The target is a DUF1330 domain-containing protein from Pseudomonas.

Target sequence: MKLNVISEAHQPSPVSAVVLDGRVSQPMFGELDVRRLQLSPAVDGQPGVQVTGVKQDLARWAEVQGPTMLVAFQFQAPDASDNADALARYVADREPALTRHGGRVVISAVTERGEQWSFDGFEIIEFPSADTVGQLMQDPDYRNRTAASSAVFGGAFAMAPIQAA

Starting nanobody, with both chains numbered straight along from their first residue: QVQLQESGGGSVQPGGSLTLSCAASGYLGDLYMVGWFRQAPGKENEGVAAILILFGATTYADSVKGRFTISRDNAKDTVYLRMNSLKPEDTAIYYCASPSINFYNEEGWKYWGQGTQVTVSS

Every structure and every binding effect described here is computed by a model, not measured at the bench.

Three replacements enter the nanobody together: L54→F and T59→D in CDR2, and P99→D in CDR3. L54 packs against target residues Y142 and R143, T59 lies against target F29 and G30, and P99 has no steady contact with the target. What happens to predicted affinity? It increases greatly, so this mutant becomes the running best. F54 keeps both of L54's neighbors and adds target S150. D59 still touches F29 and G30, and its side chain now hydrogen-bonds to the backbone of G30. D99 gains a hydrogen bond to target Q138. Elsewhere in CDR3, I101 and N102 move onto target M28, and F103 pairs with it backbone to backbone. A larger aromatic surface and two new polar contacts probably help, but the three replacements are not separated.

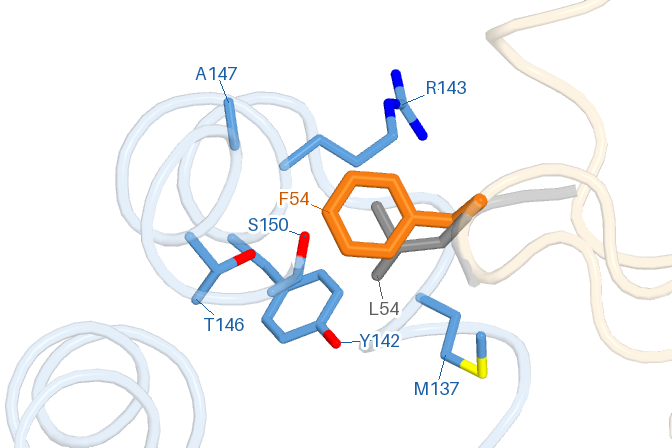
Close-up of L54→F, with the old side chain in gray, the new one in orange and target residues M137, Y142, R143, T146, A147 and S150 in blue. These views use one predicted model apiece and draw its polar contacts as dashes; the discussion ignores those that don't recur across predictions.

Now take the running best and make F54→T in CDR2 and F103→M in CDR3. F54 packs against target Y142, R143 and S150, while F103 holds target M28 through a backbone-to-backbone hydrogen bond. Does the pair raise or lower predicted affinity? It decreases, and the running best stays. T54 only grazes R143, whereas M103 keeps the backbone bond. Binder Y104 also loses its packing against target F29. The small T54 side chain likely gives up too much surface, though M103 may contribute to the loss.

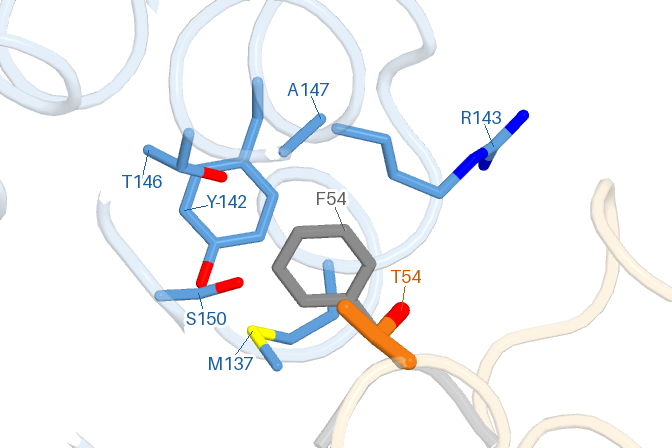
Close-up of F54→T, with target residues M137, Y142, R143, T146, A147 and S150.

Suppose two contacts with hydrophobic neighbors receive charge: Y32→D in CDR1 and L52→K in CDR2. Y32 rests on target G134, M137 and Q138; L52 sits against target F29 and F157. How does the interface take it? Predicted affinity decreases sharply, and the mutant is set aside. The model finds no dependable placement for either new side chain, so no new contacts can be read. A plausible reason is that charged groups are poor partners for M137, F29 and F157.

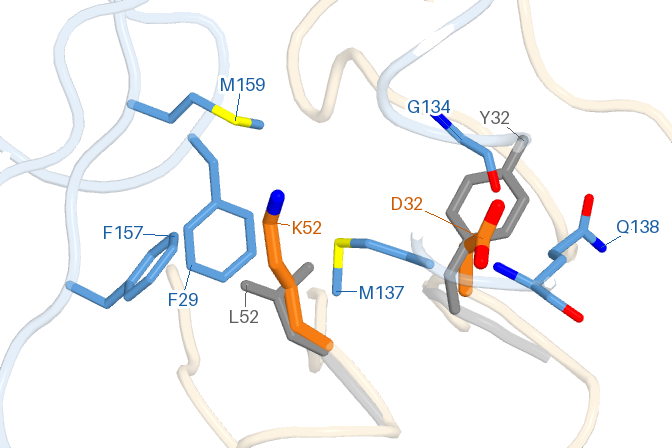
Close-up of Y32→D and L52→K, laid onto the earlier design's pose, with target residues F29, G134, M137, Q138, F157 and M159.

Can a long, positively charged side chain stand in for the aromatic ring at position 54? This mutant of the running best carries F54→R together with T58→P, both in CDR2. F54 packs against target Y142, R143 and S150; T58 makes only slight contact with target F29. Predicted affinity is essentially unchanged, so nothing is carried forward. R54 leaves Y142 and S150 but still packs against R143, and its side chain hydrogen-bonds to that residue's backbone. P58 touches F29 as lightly as T58 did. The new hydrogen bond may offset the lost packing.

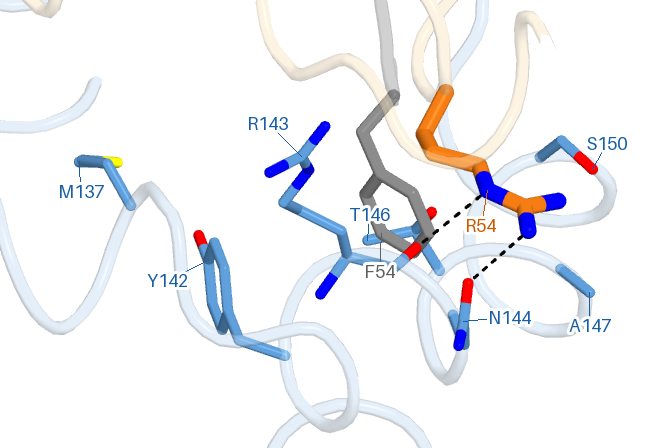
Close-up of F54→R, with target residues M137, Y142, R143, N144, T146, A147 and S150.

Next come three replacements that all leave hydrophobic side chains: Y32→F in CDR1, A57→M in CDR2 and I101→F in CDR3. In the running best, Y32 contacts target G134, M137 and Q138, A57 contacts F29 and F157, and I101 contacts M28 and A130. Is the trio an improvement? No: predicted affinity decreases, and the running best stands. F32 keeps all three of its neighbors. M57 retains F157 but loses F29, and F101 leaves M28 and A130 for target D131. Binder F55 also loses target F153. The larger side chains at 57 and 101 may fit less well, since the contacts at 32 are preserved, but the loss cannot be divided among the three.

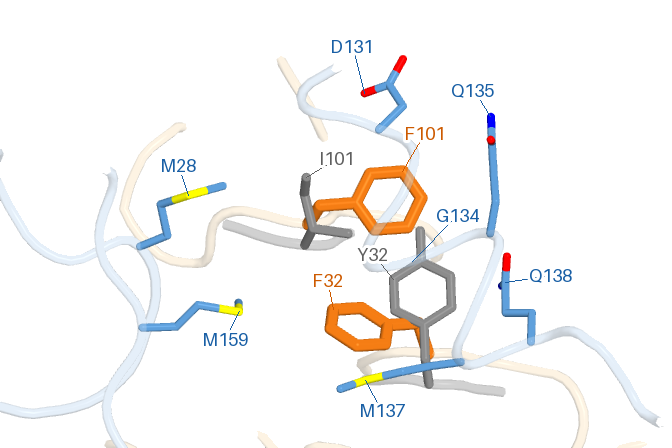
Close-up of Y32→F and I101→F, with target residues M28, D131, G134, Q135, M137, Q138 and M159.

What if one CDR2 side chain shrinks while another grows? L52→S replaces a leucine resting on target F29 and F157, and F54→W replaces the ring that packs against target Y142, R143 and S150. Predicted affinity decreases sharply, so the mutant is dropped. Neither S52 nor W54 has a trustworthy modelled position. Small, polar S52 would offer little to two phenylalanines, which may explain part of the fall; the share belonging to W54 is unknown.

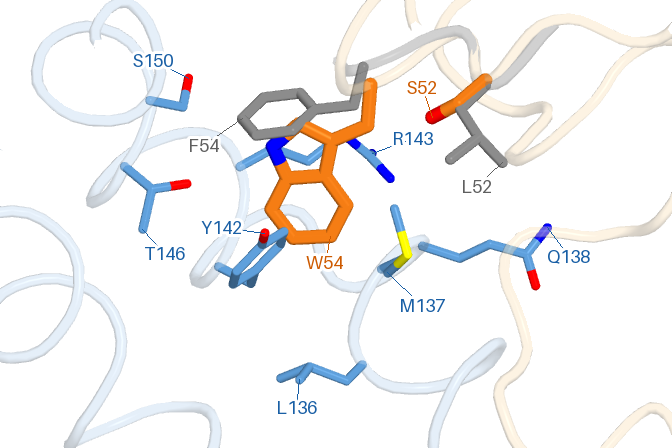
Close-up of F54→W and L52→S, laid onto the earlier design's pose, with target residues L136, M137, Q138, Y142, R143, T146 and S150.

Consider G29→S in CDR1 with D59→L in CDR2. G29 makes only slight contact with target R143, while D59 packs against target F29 and G30 and uses its side chain to hydrogen-bond to G30's backbone. Would a greasier residue at 59 serve better? The prediction is a large decrease in affinity, and the running best remains. S29 gains a hydrogen bond from its own backbone to R143. L59 keeps F29 but loses G30, and Y104 now hydrogen-bonds to G30's backbone while giving up its packing against F29. Leucine's side chain cannot form a hydrogen bond, a likely part of the cost, although these contact changes look modest beside so large a fall.

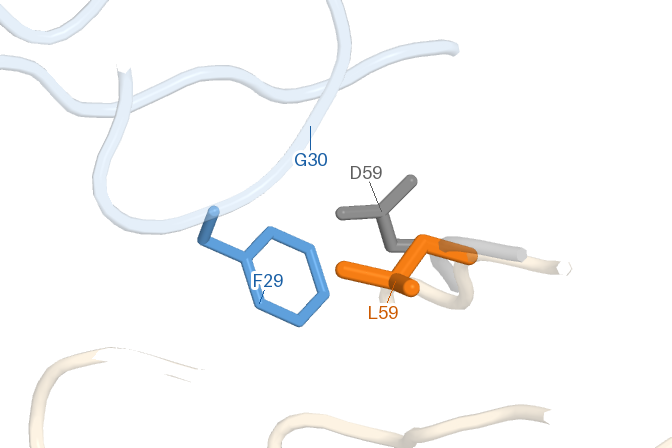
Close-up of D59→L, with target residues F29 and G30.

Three more replacements go into the running best: F55→Y and T58→F in CDR2, and N102→A in CDR3. F55 packs against target M137 and F153, T58 grazes target F29, and N102 lies against target M28. Does this combination gain or lose? Predicted affinity decreases sharply, and none of the three is kept. The model places none of the new side chains reliably. Y55 adds a polar hydroxyl where the old ring met M137 and F153, which may be unwelcome, but the blame cannot be divided.

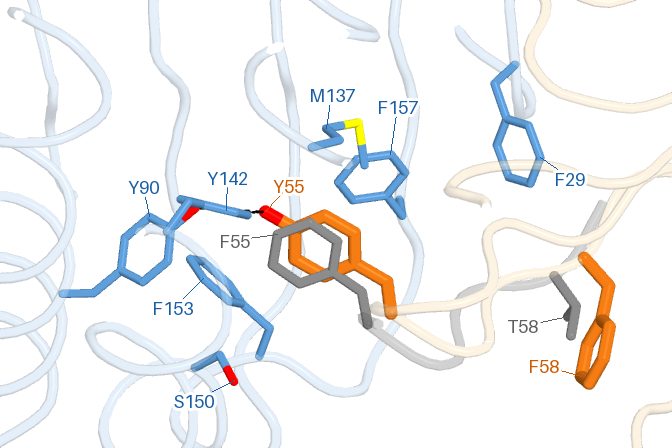
Close-up of F55→Y and T58→F, with target residues F29, Y90, M137, Y142, S150, F153 and F157.

Could an aromatic ring replace the acid at position 59? Here D59→F is paired with G29→E in CDR1. D59 touches target F29 and G30 and hydrogen-bonds through its side chain to G30's backbone; G29 barely reaches target R143. Affinity is again predicted to decrease greatly, leaving the running best in place. There is no reliable pose for E29 or F59. Like leucine, phenylalanine cannot supply the side-chain hydrogen bond to G30, which may matter here, while the effect of E29 stays hidden.

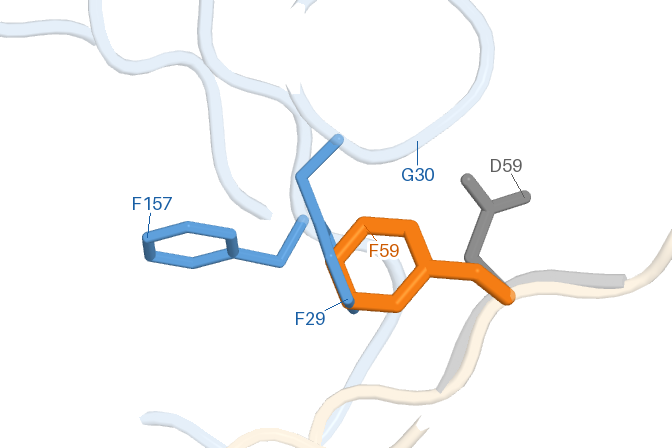
Close-up of D59→F, laid onto the earlier design's pose, with target residues F29, G30 and F157.

The next mutant combines Y32→W in CDR1, L52→I in CDR2 and D99→I in CDR3. Y32 packs against target G134, M137 and Q138, L52 against F29 and F157, and D99 hydrogen-bonds to Q138. Do these hydrophobic substitutes hold the interface? Predicted affinity decreases sharply, and the running best is unchanged. None of the three new residues has a pose worth reading. I99 cannot make D99's side-chain hydrogen bond, a probable loss, but W32 and I52 may each add to it.

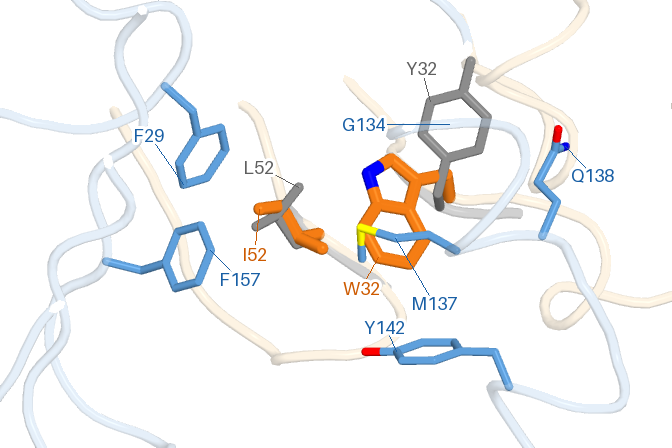
Close-up of Y32→W and L52→I, laid onto the earlier design's pose, with target residues F29, G134, M137, Q138, Y142 and F157.

L52→I returns, now with F55→W in CDR2 and Y104→M in CDR3. L52 sits on target F29 and F157, F55 on M137 and F153, and Y104 on P27, M28 and F29. All three replacements are hydrophobic, so is the surface satisfied? Apparently not: predicted affinity decreases sharply, and the mutant is discarded. The new side chains cannot be placed with confidence. Hydrophobicity alone seems insufficient, and size or shape may matter, though no single position can be singled out.

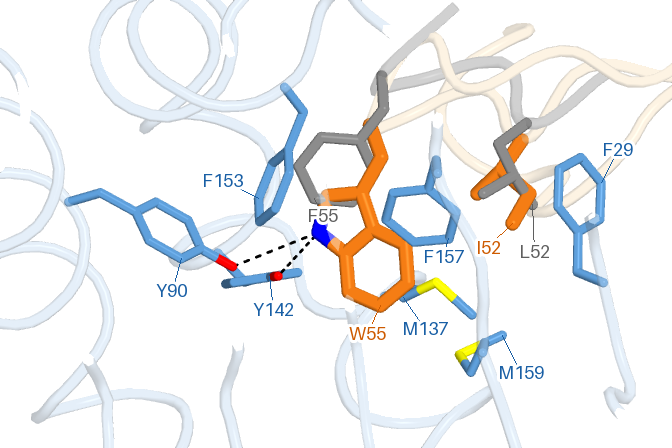
Close-up of F55→W and L52→I, with target residues F29, Y90, M137, Y142, F153, F157 and M159.

How much room is there beside target F29? Two CDR2 neighbors grow at once: A57→M, where alanine packs against target F29 and F157, and T58→Y, where threonine only brushes F29. Predicted affinity decreases sharply, and the running best survives. Neither M57 nor Y58 has a dependable pose. Crowding from the added bulk is a reasonable suspicion, not something the contacts show.

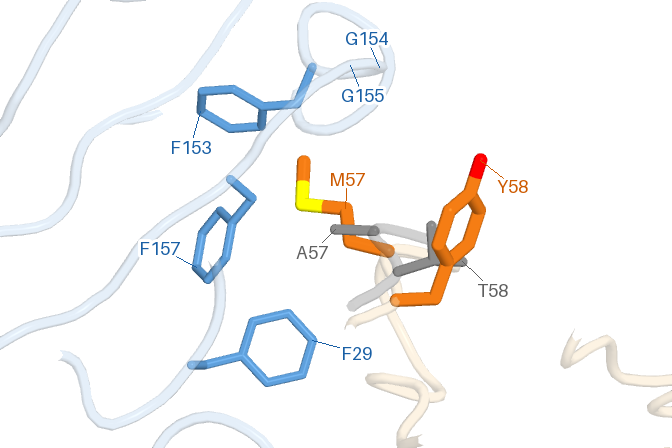
Close-up of A57→M and T58→Y, with target residues F29, F153, G154, G155 and F157.

Now three positions become aliphatic: Y32→I in CDR1, D59→L in CDR2 and N102→L in CDR3. Y32 covers target G134, M137 and Q138; D59 contacts F29 and G30, with its side-chain hydrogen bond to G30's backbone; N102 packs against M28. What does the model predict? A large decrease in affinity, so nothing carries forward. No new side chain is confidently placed. I32 lacks an aromatic ring and L59 cannot hydrogen-bond through its side chain; either could contribute, as could L102.

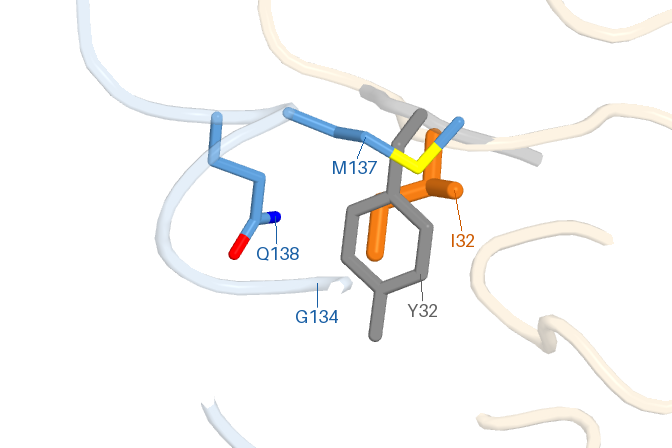
Close-up of Y32→I, with target residues G134, M137 and Q138.

Position 59 is tried with a small polar residue, D59→T, alongside E106→I in CDR3. D59 packs against target F29 and G30 and hydrogen-bonds to G30's backbone, whereas E106 has no steady target contact. Is the exchange worthwhile? Predicted affinity increases, and this mutant becomes the running best, carrying T59 and I106 forward. T59 keeps F29 and the hydrogen bond to G30's backbone but loses its packing against G30. Y104 gains a hydrogen bond to the same backbone and loses F29. I106 still touches nothing steadily. Keeping a side chain able to hydrogen-bond at 59 probably limits the cost there, but the contacts do not clearly explain the gain.

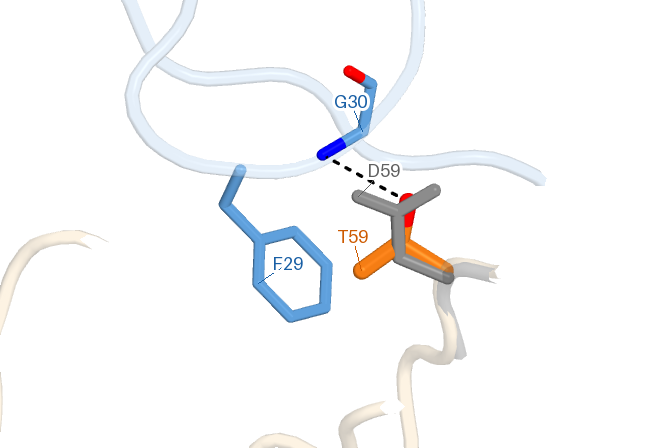
Close-up of D59→T, with target residues F29 and G30.

In the new running best, Y32→F in CDR1 is joined by T59→D, which restores the earlier acid in CDR2. Y32 packs against target G134, M137 and Q138; T59 packs against F29 and hydrogen-bonds to G30's backbone. Do the two help together? Yes, predicted affinity increases, and the mutant takes over as the running best, with I106 still in place. F32 keeps its neighbors and adds target M159. D59 regains packing against G30 and keeps the hydrogen bond, F55 adds target F157, and Y104 loses its bond to G30. Removing tyrosine's hydroxyl leaves a less polar ring, which may suit M137 and M159, but D59 could share the credit.

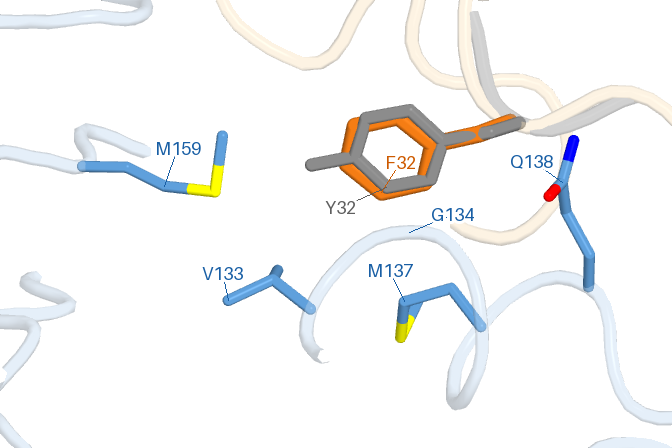
Close-up of Y32→F, with target residues V133, G134, M137, Q138 and M159.

That last mutant is the overall best, with predicted affinity far above the starting design's. It differs from the start by Y32→F, L54→F, T59→D, P99→D and E106→I.

Final nanobody: QVQLQESGGGSVQPGGSLTLSCAASGYLGDLFMVGWFRQAPGKENEGVAAILIFFGATDYADSVKGRFTISRDNAKDTVYLRMNSLKPEDTAIYYCASDSINFYNIEGWKYWGQGTQVTVSS

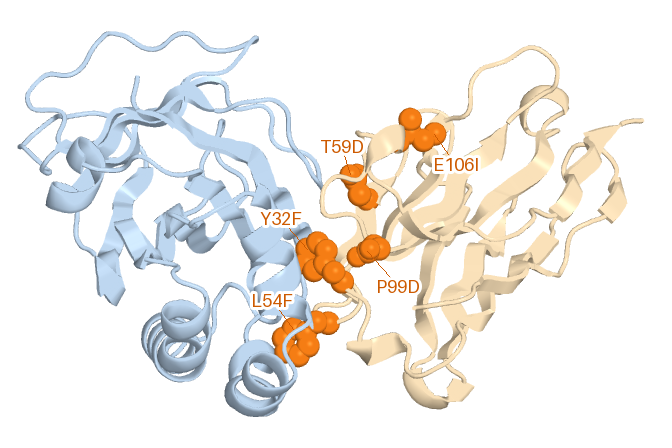
The whole final complex, with the target in pale blue, the binder in pale orange and the side chains that differ from the start as orange spheres.

What does this target want from a binder? The predictions favor a mostly hydrophobic CDR2 surface with a few well-placed polar contacts. L52 and A57 meet target F29 and F157, and F55 meets M137, F153 and F157. Every mutant that changes one of these three loses predicted affinity, always in company, so keeping them is the cautious choice. At 54, an aromatic ring suits the patch around Y142, R143 and S150; arginine appears tolerable, while threonine and tryptophan occur only in weaker mutants.

At 32, a phenylalanine or tyrosine ring over G134, M137 and Q138 is favored. Phenylalanine appears in the best design but also in one weaker combination, and aspartate, isoleucine and tryptophan appear only in sharply weaker ones. Position 59 favors a side chain that can hydrogen-bond to G30's backbone: aspartate or threonine, rather than leucine or phenylalanine. In CDR3, D99 reaches Q138, while I101, N102, F103 and Y104 gather around M28; replacements there bring no demonstrated benefit. The modelled salt bridges from D30 to target R143 and from K65 to target E31 also look worth preserving, though neither is tested by replacement. Avoid charge at 32 and 52, added bulk at 57, and the assumption that any hydrophobic residue will do.